# Designing a minibinder against a pectinesterase inhibitor domain

The target is a pectinesterase inhibitor domain-containing protein from the IRL clade: MAASTYLSLSFVKMVAIEKTTKAQEYVKQMMNQYPSSQPIKLCATEKYDTLINQLKGVLIEDPDIIDMKAKYAADALDECETALAGEKIVNVSSIYTLNNNMMLLADIVRITASNI

The starting design is a minibinder of 94 residues: MSYRELLIEALKKAGVSEEIVEEVDRELRKGFNEARLILLIAVVLSALFGDDDVDFEDEDDPFEEVAKKLVEEAKSNPELKKVFEEFFEEIKKQ

Co-folded model of the target and the binder:
């Protein structure tokens, strides 16, 4: 894989981590604006921390372990969205959009790691 | 029909030039399974998410050159971007 090594897992991880970190910054800005919203706080801190940590941890390794890390990332996003469903006052549609984008990036990382 | 043949046909239908299509086909034929196609799709989609900061460092690598050409085309060709998104969804089912 010499020709594609640089275009491989490290490249797609770098993009996913950078975009997810910036998405977390956005959700933290919303948390600061709406400090009484526990759903936004949960997403901005615990769930996006988990998502970023799982992305950083994806390696070329046993496919079952790669799938497990992807599952943990997906669970974090699902738990964030489950919490957001209880938010009745703040418009959180932008967080749903960011979550969909982050799930796609996580899928790209998983597929790349599984096919190298 | 193989995924390579399906992708080549989809590129043609999206209006990608014959020169680029032939370069893609040539690079995909260097692999003997779907791994090279999967990498191409993953790199192109990832680069499109990366916006203006994606840097293909090895300009002498034909694979990187083809990926770069597809990324630049997809920025102004929504049908091409859709082709990559649809193929990625199909790959995820594997």
């Amino acid at each position: 894989m010499a020709a594609s090594t640089y275009l491989s897992l490290s490249f797609v991880k770098m993009v996913a981590i950078e975009k997810t970190t910036k998405a977390q910054e956005y959700v933290k800005q919303m948390m600061n604006q709406y400090p009484s919203s526990q759903p936004i706080k949960l997403c901005a801190t615990e769930k996006y921390d988990t998502l970023i940590n799982q992305l950083k941890g994806v390696l070329i390794e046993d496919p079952d372990i790669i799938d497990m890390k992807a599952k943990y990332a997906a669970d974090a996003l699902d738990e964030c969205e489950t919490a957001l469903a209880g938010e009745k006052i703040v418009n959180v549609s932008s967080i749903y959009t960011l979550n969909n984008n982050m799930m796609l990036l996580a899928d790209i990382v998983r597929i790349t790691a599984s096919n190298i | 029909m193989s995924y390579r043949e399906l992708l080549i046909e989809a590129l043609k239908k999206a209006g990608v030039s014959e020169e680029i299509v032939e370069e893609v086909d040539r690079e995909l034929r260097k692999g003997f399974n779907e791994a090279r196609l999967i990498l191409l799709i993953a790199v192109v989609l990832s680069a499109l998410f990366g916006d203006d900061d994606v840097d293909f460092e090895d300009e002498d690598d034909p694979f990187e050159e083809v990926a770069k050409k597809l990324v630049e085309e997809a920025k102004s060709n929504p049908e091409l971007k859709k082709v990559f998104e649809e193929f990625f969804e199909e790959i995820k089912k594997q």

The site is mostly helical and largely hydrophobic. The binder's helix 3 lies against target F11 and V12, reaching target N115 and I116 at one end and K19, N101, L104 and L105 at the other. Its helix 5 meets target L104, D107, I108 and I111.

All structures and binding outcomes here are computed predictions, and none has been measured in an experiment. Each variant is made from, and compared with, the best design so far, called the reference.

## Helix 3 and the ends of the target chain

A35K renders the binder less potent in predicted binding, and the starting design remains the reference. The alanine, in helix 3, only grazes target N115. With the longer, charged lysine, the binder cannot be placed reliably on the target, so there are no new contacts to explain the loss.

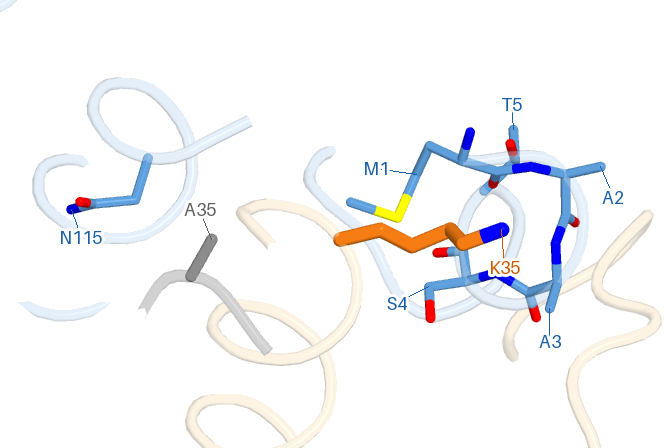
A35K laid onto the earlier design's pose near target T5 and N115, with the old side chain gray, the new one orange and target residues blue. Each close-up shows one of several predicted models, with close polar atoms joined by dashes; only those that persist from model to model count as bonds in the text.

In the A35K+L39H variant, the binder's predicted hold on the target is far stronger, and this becomes the reference. Binder K35 now rests against target N115 and hydrogen-bonds to the backbone of I116. Where binder L39 meets only target I116, histidine reaches T5, S8, T112, N115 and I116, with hydrogen bonds to the backbones of T112 and N115. Since A35K alone does worse, L39H makes the difference when lysine is present, perhaps by bridging the two ends of the target chain. Its effect without the lysine is untested.

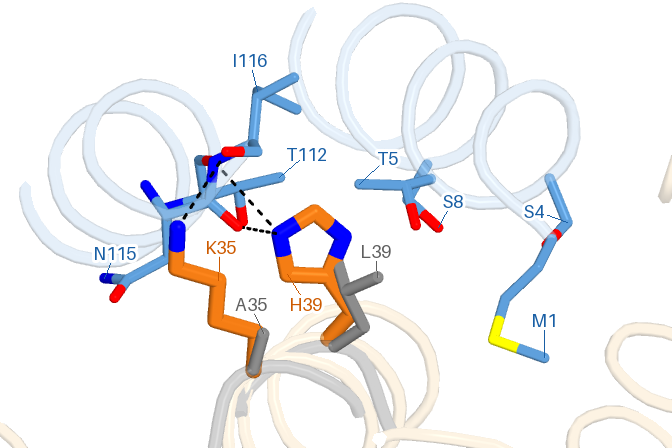
A35K+L39H among target T5, S8, T112, N115 and I116.

Binding-wise, the S46A+D61E variant is predicted to be essentially unchanged, and it is not kept. In helix 3, alanine retains the serine's contact with target V12 and adds V15. The loop aspartate brushes target S4, while glutamate finds no lasting partner. The serine hydroxyl appears dispensable, although the two replacements could offset each other.

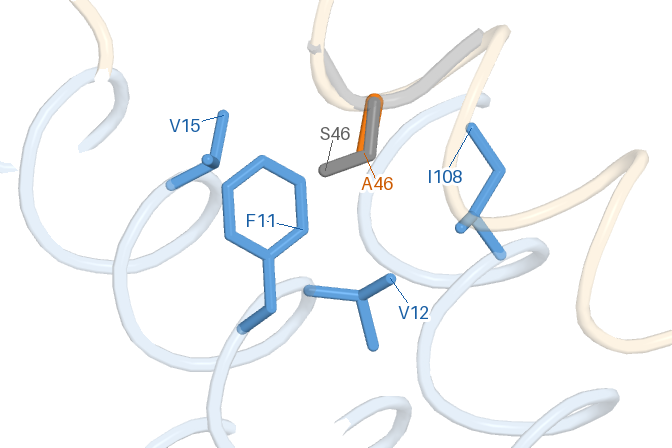
S46A beside target F11, V12, V15 and I108.

## Both ends of helix 3 and the adjoining loop

F49G is predicted to render the binder far less potent at binding the target, so the reference stands. The phenylalanine, at the end of helix 3, nestles against target N101, L104 and L105, while its backbone hydrogen-bonds to target K19. The glycine variant yields no dependable arrangement of the complex. Removing the side chain probably uncovers the target's leucines, and glycine may also loosen the helix.

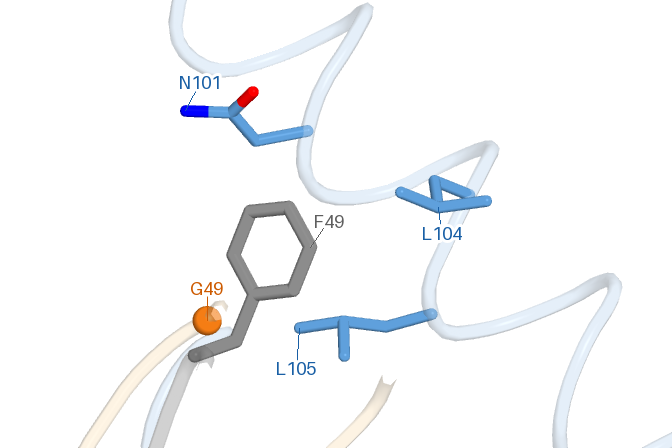
F49G laid onto the earlier design's pose, with target N101, L104 and L105.

In the F49W variant, the modelled hold on the target is far weaker, and phenylalanine stays. Tryptophan still meets target N101, L104 and L105, but the backbone hydrogen bond to target K19 is gone. A plausible reading is that the larger ring system fits only by displacing the end of the helix.

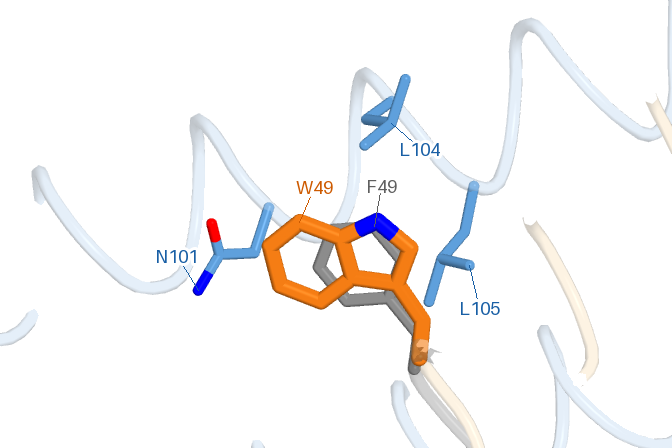
F49W against target N101, L104 and L105.

Predicted binding of the K35E+F63Y variant is severely impaired, and neither replacement is kept. Glutamate hydrogen-bonds to target T5 and touches I116, giving up the lysine's contact with target N115 and its bond to the I116 backbone. Binder H39 loses N115 too. In helix 4, tyrosine only skims target S4 and S8, as phenylalanine does. The visible changes point to the charge reversal, but F63Y may share the cost.

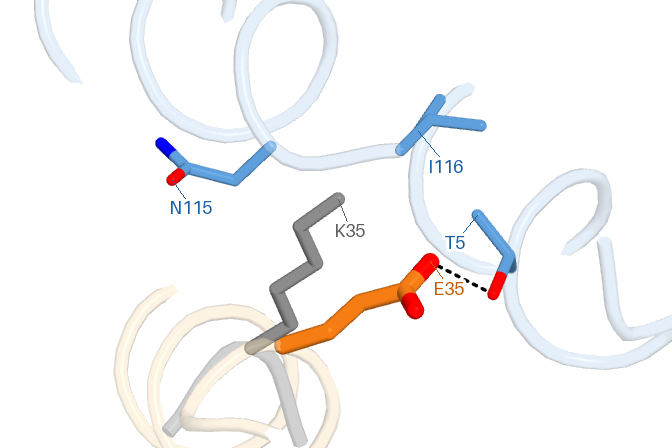
K35E near target T5, N115 and I116.

G50V renders the binder more potent in predicted binding and joins the reference. The glycine, in the loop just after helix 3, hardly reaches target V15 and K19. Valine settles against V15, and binder F49 gains packing against K19, although binder H39 loses its packing with target N115. The benefit likely comes from giving a hydrophobic target residue a small hydrophobic partner.

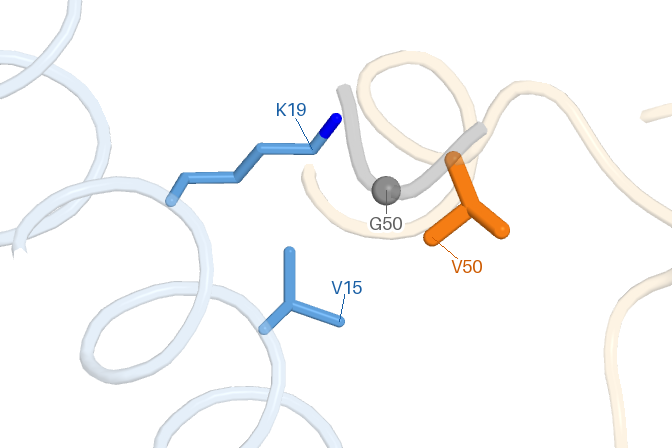
G50V beside target V15 and K19.

With I38N, the binder's computed hold on the target is weaker, so isoleucine stays. Both side chains lie against target N115 from helix 3, and asparagine adds a hydrogen bond to it. Elsewhere, binder I91 gains target I111, but binder K35 loses its bond to target I116 and binder V43 leaves target S8 and F11. The new hydrogen bond seems to come with a less favorable seating of the helix.

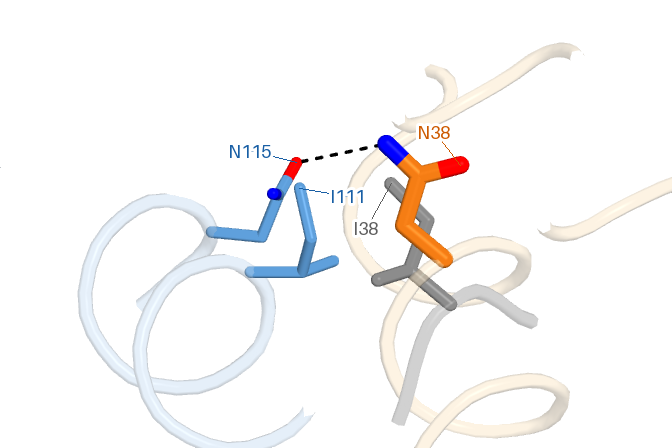
I38N with target I111 and N115.

Binding-wise, the K35W variant is predicted to be impaired, and it is dropped. Tryptophan spreads over target M1, T5 and I116, but lacks the lysine's contact with N115 and its hydrogen bond to the I116 backbone. Binder H39 also loses target I116. As I116 ends the target chain shown, a flexible, positive side chain may suit this spot better than a bulky ring.

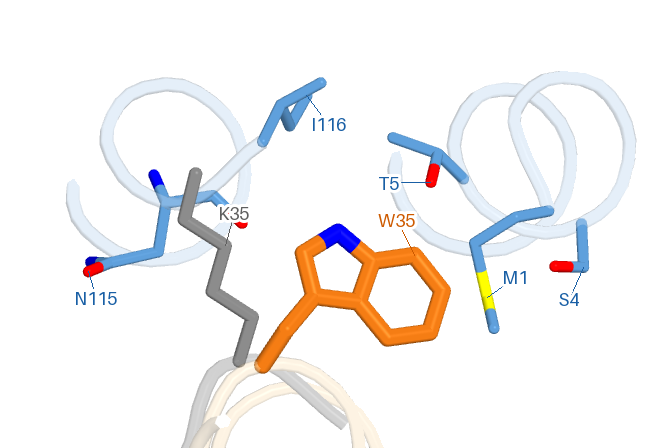
K35W among target M1, T5, N115 and I116.

## Along the target's first helix

E64F is expected to render the binder more potent at binding the target, and it is carried into the reference. The glutamate, in helix 4, makes only glancing contact with target L7. Phenylalanine lies across target S4, L7 and S8. The ring presumably covers the leucine and its small neighbors better than a carboxylate, which prefers to stay in water.

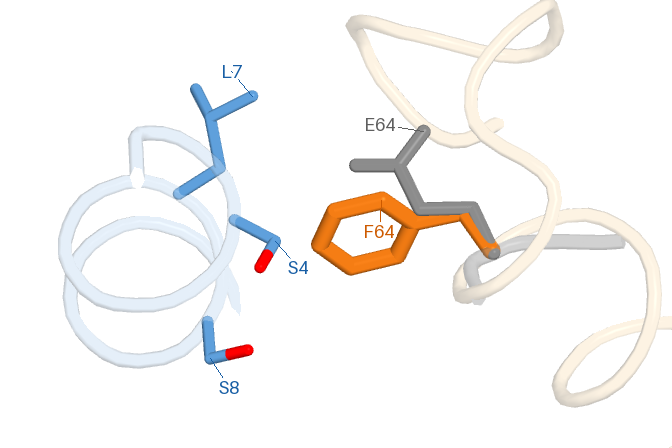
E64F against target S4, L7 and S8.

In the D58E variant, the predicted hold on the target is about the same, and the reference stands. The loop aspartate scarcely reaches target L7, whereas glutamate, longer by one methylene, rests against it. The side chain is still acidic, which may be why closer contact with a leucine brings no clear gain.

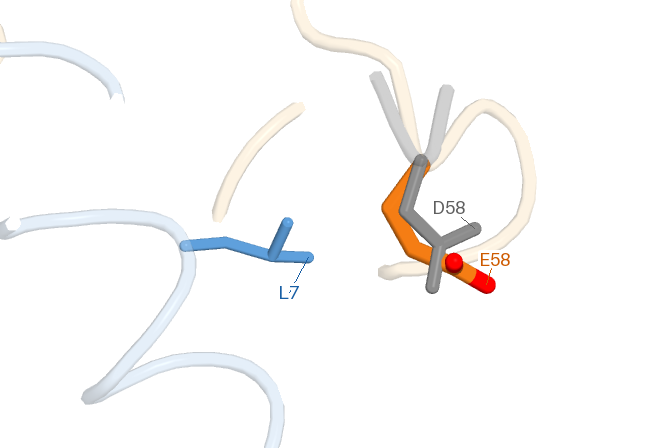
D58E beside target L7.

Computed binding of the F49V variant is essentially unchanged, and the reference keeps phenylalanine. Valine preserves the backbone hydrogen bond to target K19 and the contacts with target N101, L104 and L105, though not the packing against K19. Nearby, binder L45 and S46 gain target I108, and S46 forms a backbone hydrogen bond to K19. In exchange, binder A47 loses target F11, binder V50 loses target V15, and binder D51 loses its salt bridge to K19. Taken with glycine and tryptophan, this suggests that position 49 needs a hydrophobic side chain of limited size, aromatic or not.

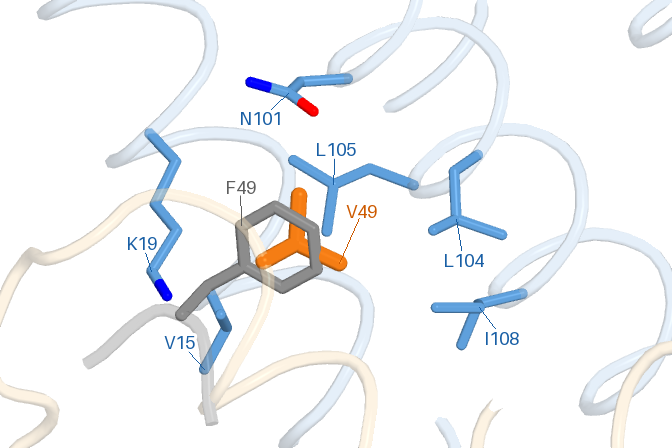
F49V with target K19, N101, L104, L105 and I108.

## Helix 5 and the patch around target D107

F56L+F88R renders the binder far less potent in predicted binding and is set aside. In the loop, leucine keeps the contact that binder F56 makes with target F11. In helix 5, binder F88 covers target L104, D107, I108 and I111; arginine retains L104 and forms a salt bridge with D107, but leaves both isoleucines. Binder F49 also stops packing against target K19. The salt bridge may be poor compensation for the lost hydrophobic cover, though the two replacements cannot be separated here.

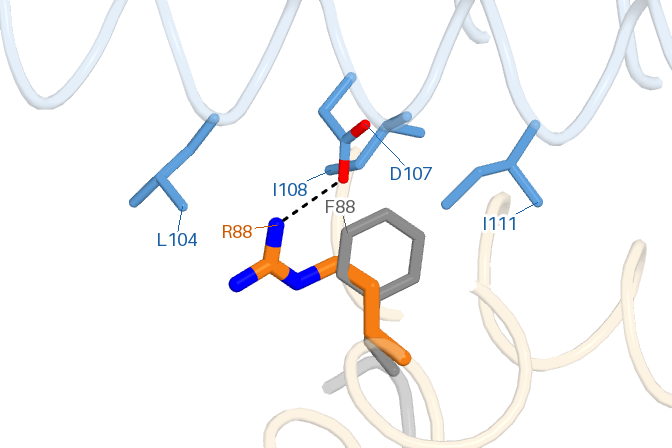
F88R facing target L104, D107, I108 and I111.

In the F88R+K92I variant, the modelled hold on the target is weaker, and the reference stays. This time arginine retains only target L104 from the phenylalanine's patch. A turn further along helix 5, isoleucine touches target D107 as the lysine does, but cannot reproduce its salt bridge. Both the lost packing and the lost charge pair may contribute.

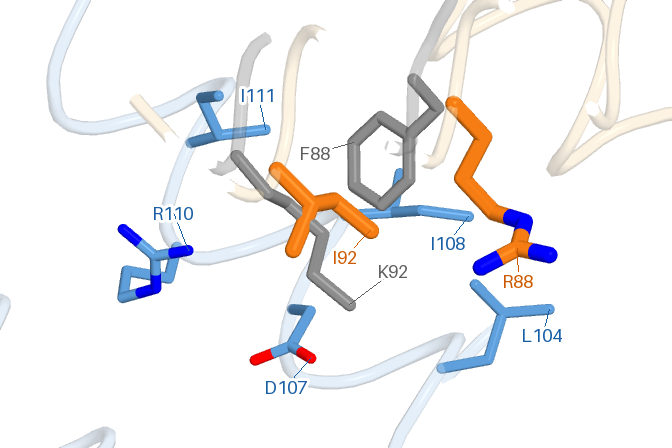
F88R+K92I near target L104, D107, I108 and I111.

Binding-wise, the F64L+F88V variant is predicted to be greatly impaired, and both phenylalanines stay. Leucine at 64 gives up target S4, L7 and S8 and makes no stable contact. Valine at 88 keeps target I111 but loses L104, D107 and I108. New contacts from binder I38, L45 and S46, to target I111, I108 and F11 respectively, do not compensate. Both replacements are hydrophobic, so reach or shape probably matters at one position or both.

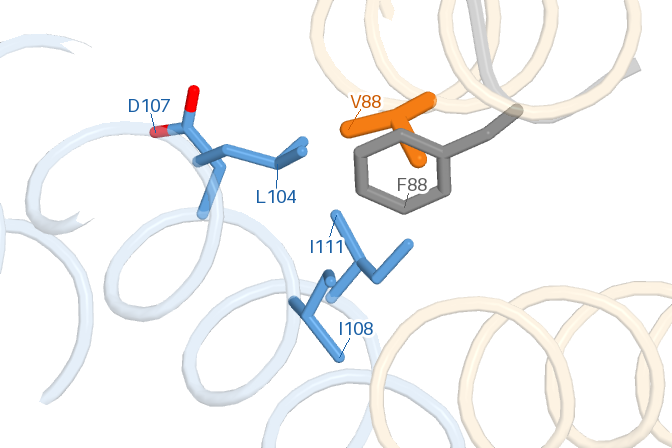
F88V with target L104, D107, I108 and I111.

F88P+I91L is computed to render the binder far less potent at binding the target, and it is not kept. Proline maintains none of the phenylalanine's contacts, and leucine at 91 has no steady partner where isoleucine grazes target I111. Binder K92 stops packing against target D107, while binder L45 gains target I108 and binder S46 gains target F11 and V15. Proline lacks a backbone amide hydrogen and may also distort helix 5, but its effect is not isolated.

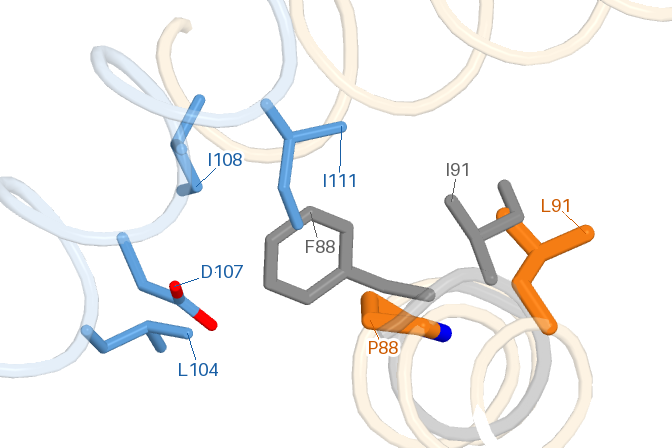
F88P+I91L beside target L104, D107, I108 and I111.

## The edges of the helix 3 contact

With V50G, the binder's predicted hold on the target is weaker, so valine stays. Restoring glycine reduces the packing against target V15 to a light touch on V15 and K19, and binder F49 loses packing with target K19 and L105. Binder H39 gains a hydrogen bond to target S8, and binder V54 and F64 reach target V15 and F11 respectively, without making up the loss. In agreement with G50V, valine appears both to cover V15 and to support its neighbor F49.

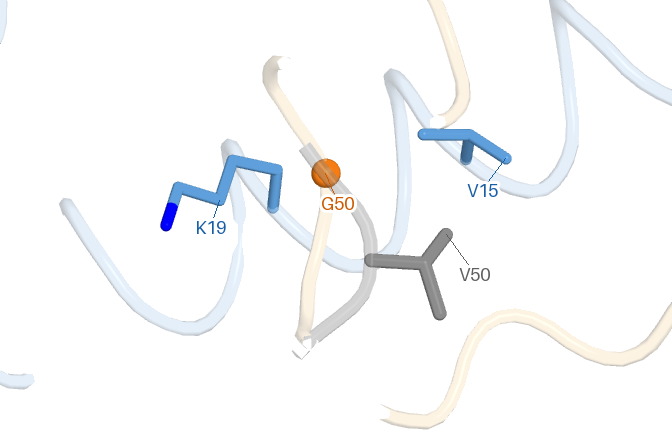
V50G near target V15 and K19.

Modelled binding of the H39I variant is about unchanged, and the reference keeps histidine. Isoleucine contacts target T5 and N115, but loses S8, T112, I116 and the histidine's hydrogen bonds. Binder K35 also loses its bond to target I116, and binder V43 leaves target F11. These hydrogen bonds therefore seem dispensable. What histidine and isoleucine share, and the starting leucine lacks, is contact with both target T5 and N115, which may matter more.

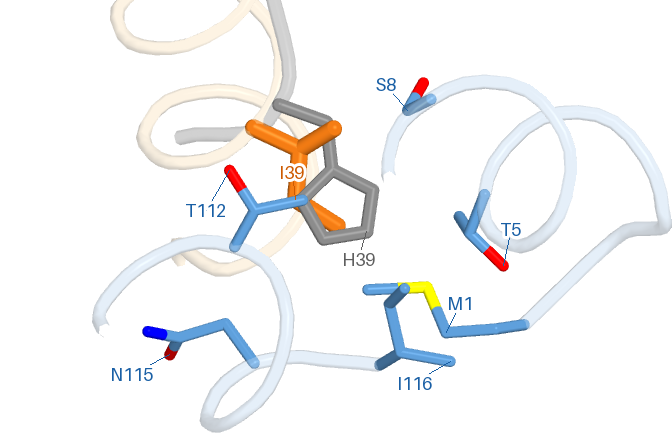
H39I among target T5, S8, T112, N115 and I116.

I38H+F63S renders the binder far less potent in predicted binding, and the reference stands. Like asparagine, histidine at 38 keeps the isoleucine's contact with target N115 and adds a hydrogen bond. Binder F63 skims target S4 and S8, serine skims only S4, and binder S46 gains target F11. These small changes do not explain so large a loss. Removing two hydrophobic side chains might instead disturb the binder's own packing.

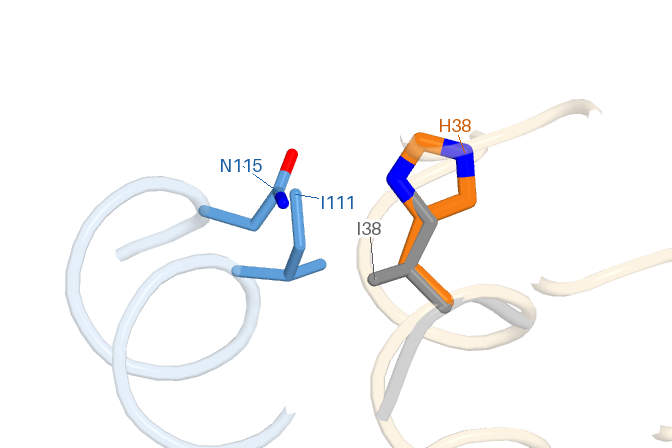
I38H with target I111 and N115.

## The interface as a whole

The best design carries A35K+L39H+G50V+E64F. Its interface is modelled with confidence, and its predicted binding is far better than that of the starting design.

Its sequence is: MSYRELLIEALKKAGVSEEIVEEVDRELRKGFNEKRLIHLIAVVLSALFVDDDVDFEDEDDPFFEVAKKLVEEAKSNPELKKVFEEFFEEIKKQ

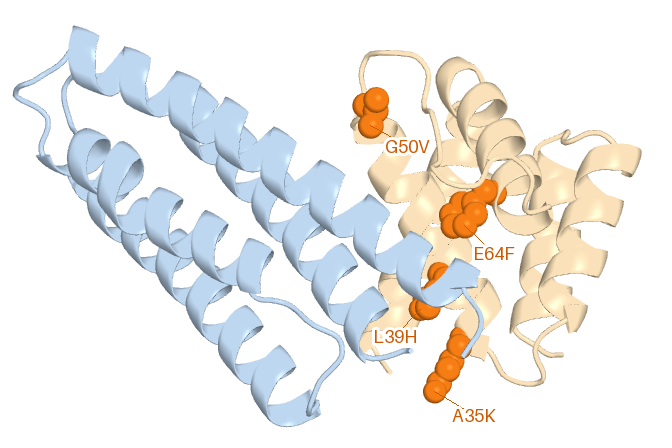
The whole final complex, with the target pale blue, the binder pale orange and the side chains that differ from the start as orange spheres.

The predictions favor a binder that covers the target's hydrophobic helical faces with side chains of fitting size. Binder position 49 wants phenylalanine or valine against target L104 and L105, with its backbone bonded to target K19. Valine at binder position 50 suits target V15, and phenylalanine at 64 suits target S4, L7 and S8. In helix 5, the favored arrangement is binder F88 over target L104, I108 and I111, with binder K92 paired to target D107, although this rests on paired replacements only.

Where the ends of the target chain meet, the predictions favor isoleucine at binder position 38, and lysine at 35 accompanied by histidine or isoleucine at 39. They disfavor that lysine alongside leucine at 39, tryptophan at 35 or 49, and glycine at 49 or 50. Less certainly, they argue against an acidic residue at 35 and against arginine, valine or proline at 88. Neither at 38 nor at 88 do they reward trading a hydrophobic side chain for a new hydrogen bond or salt bridge.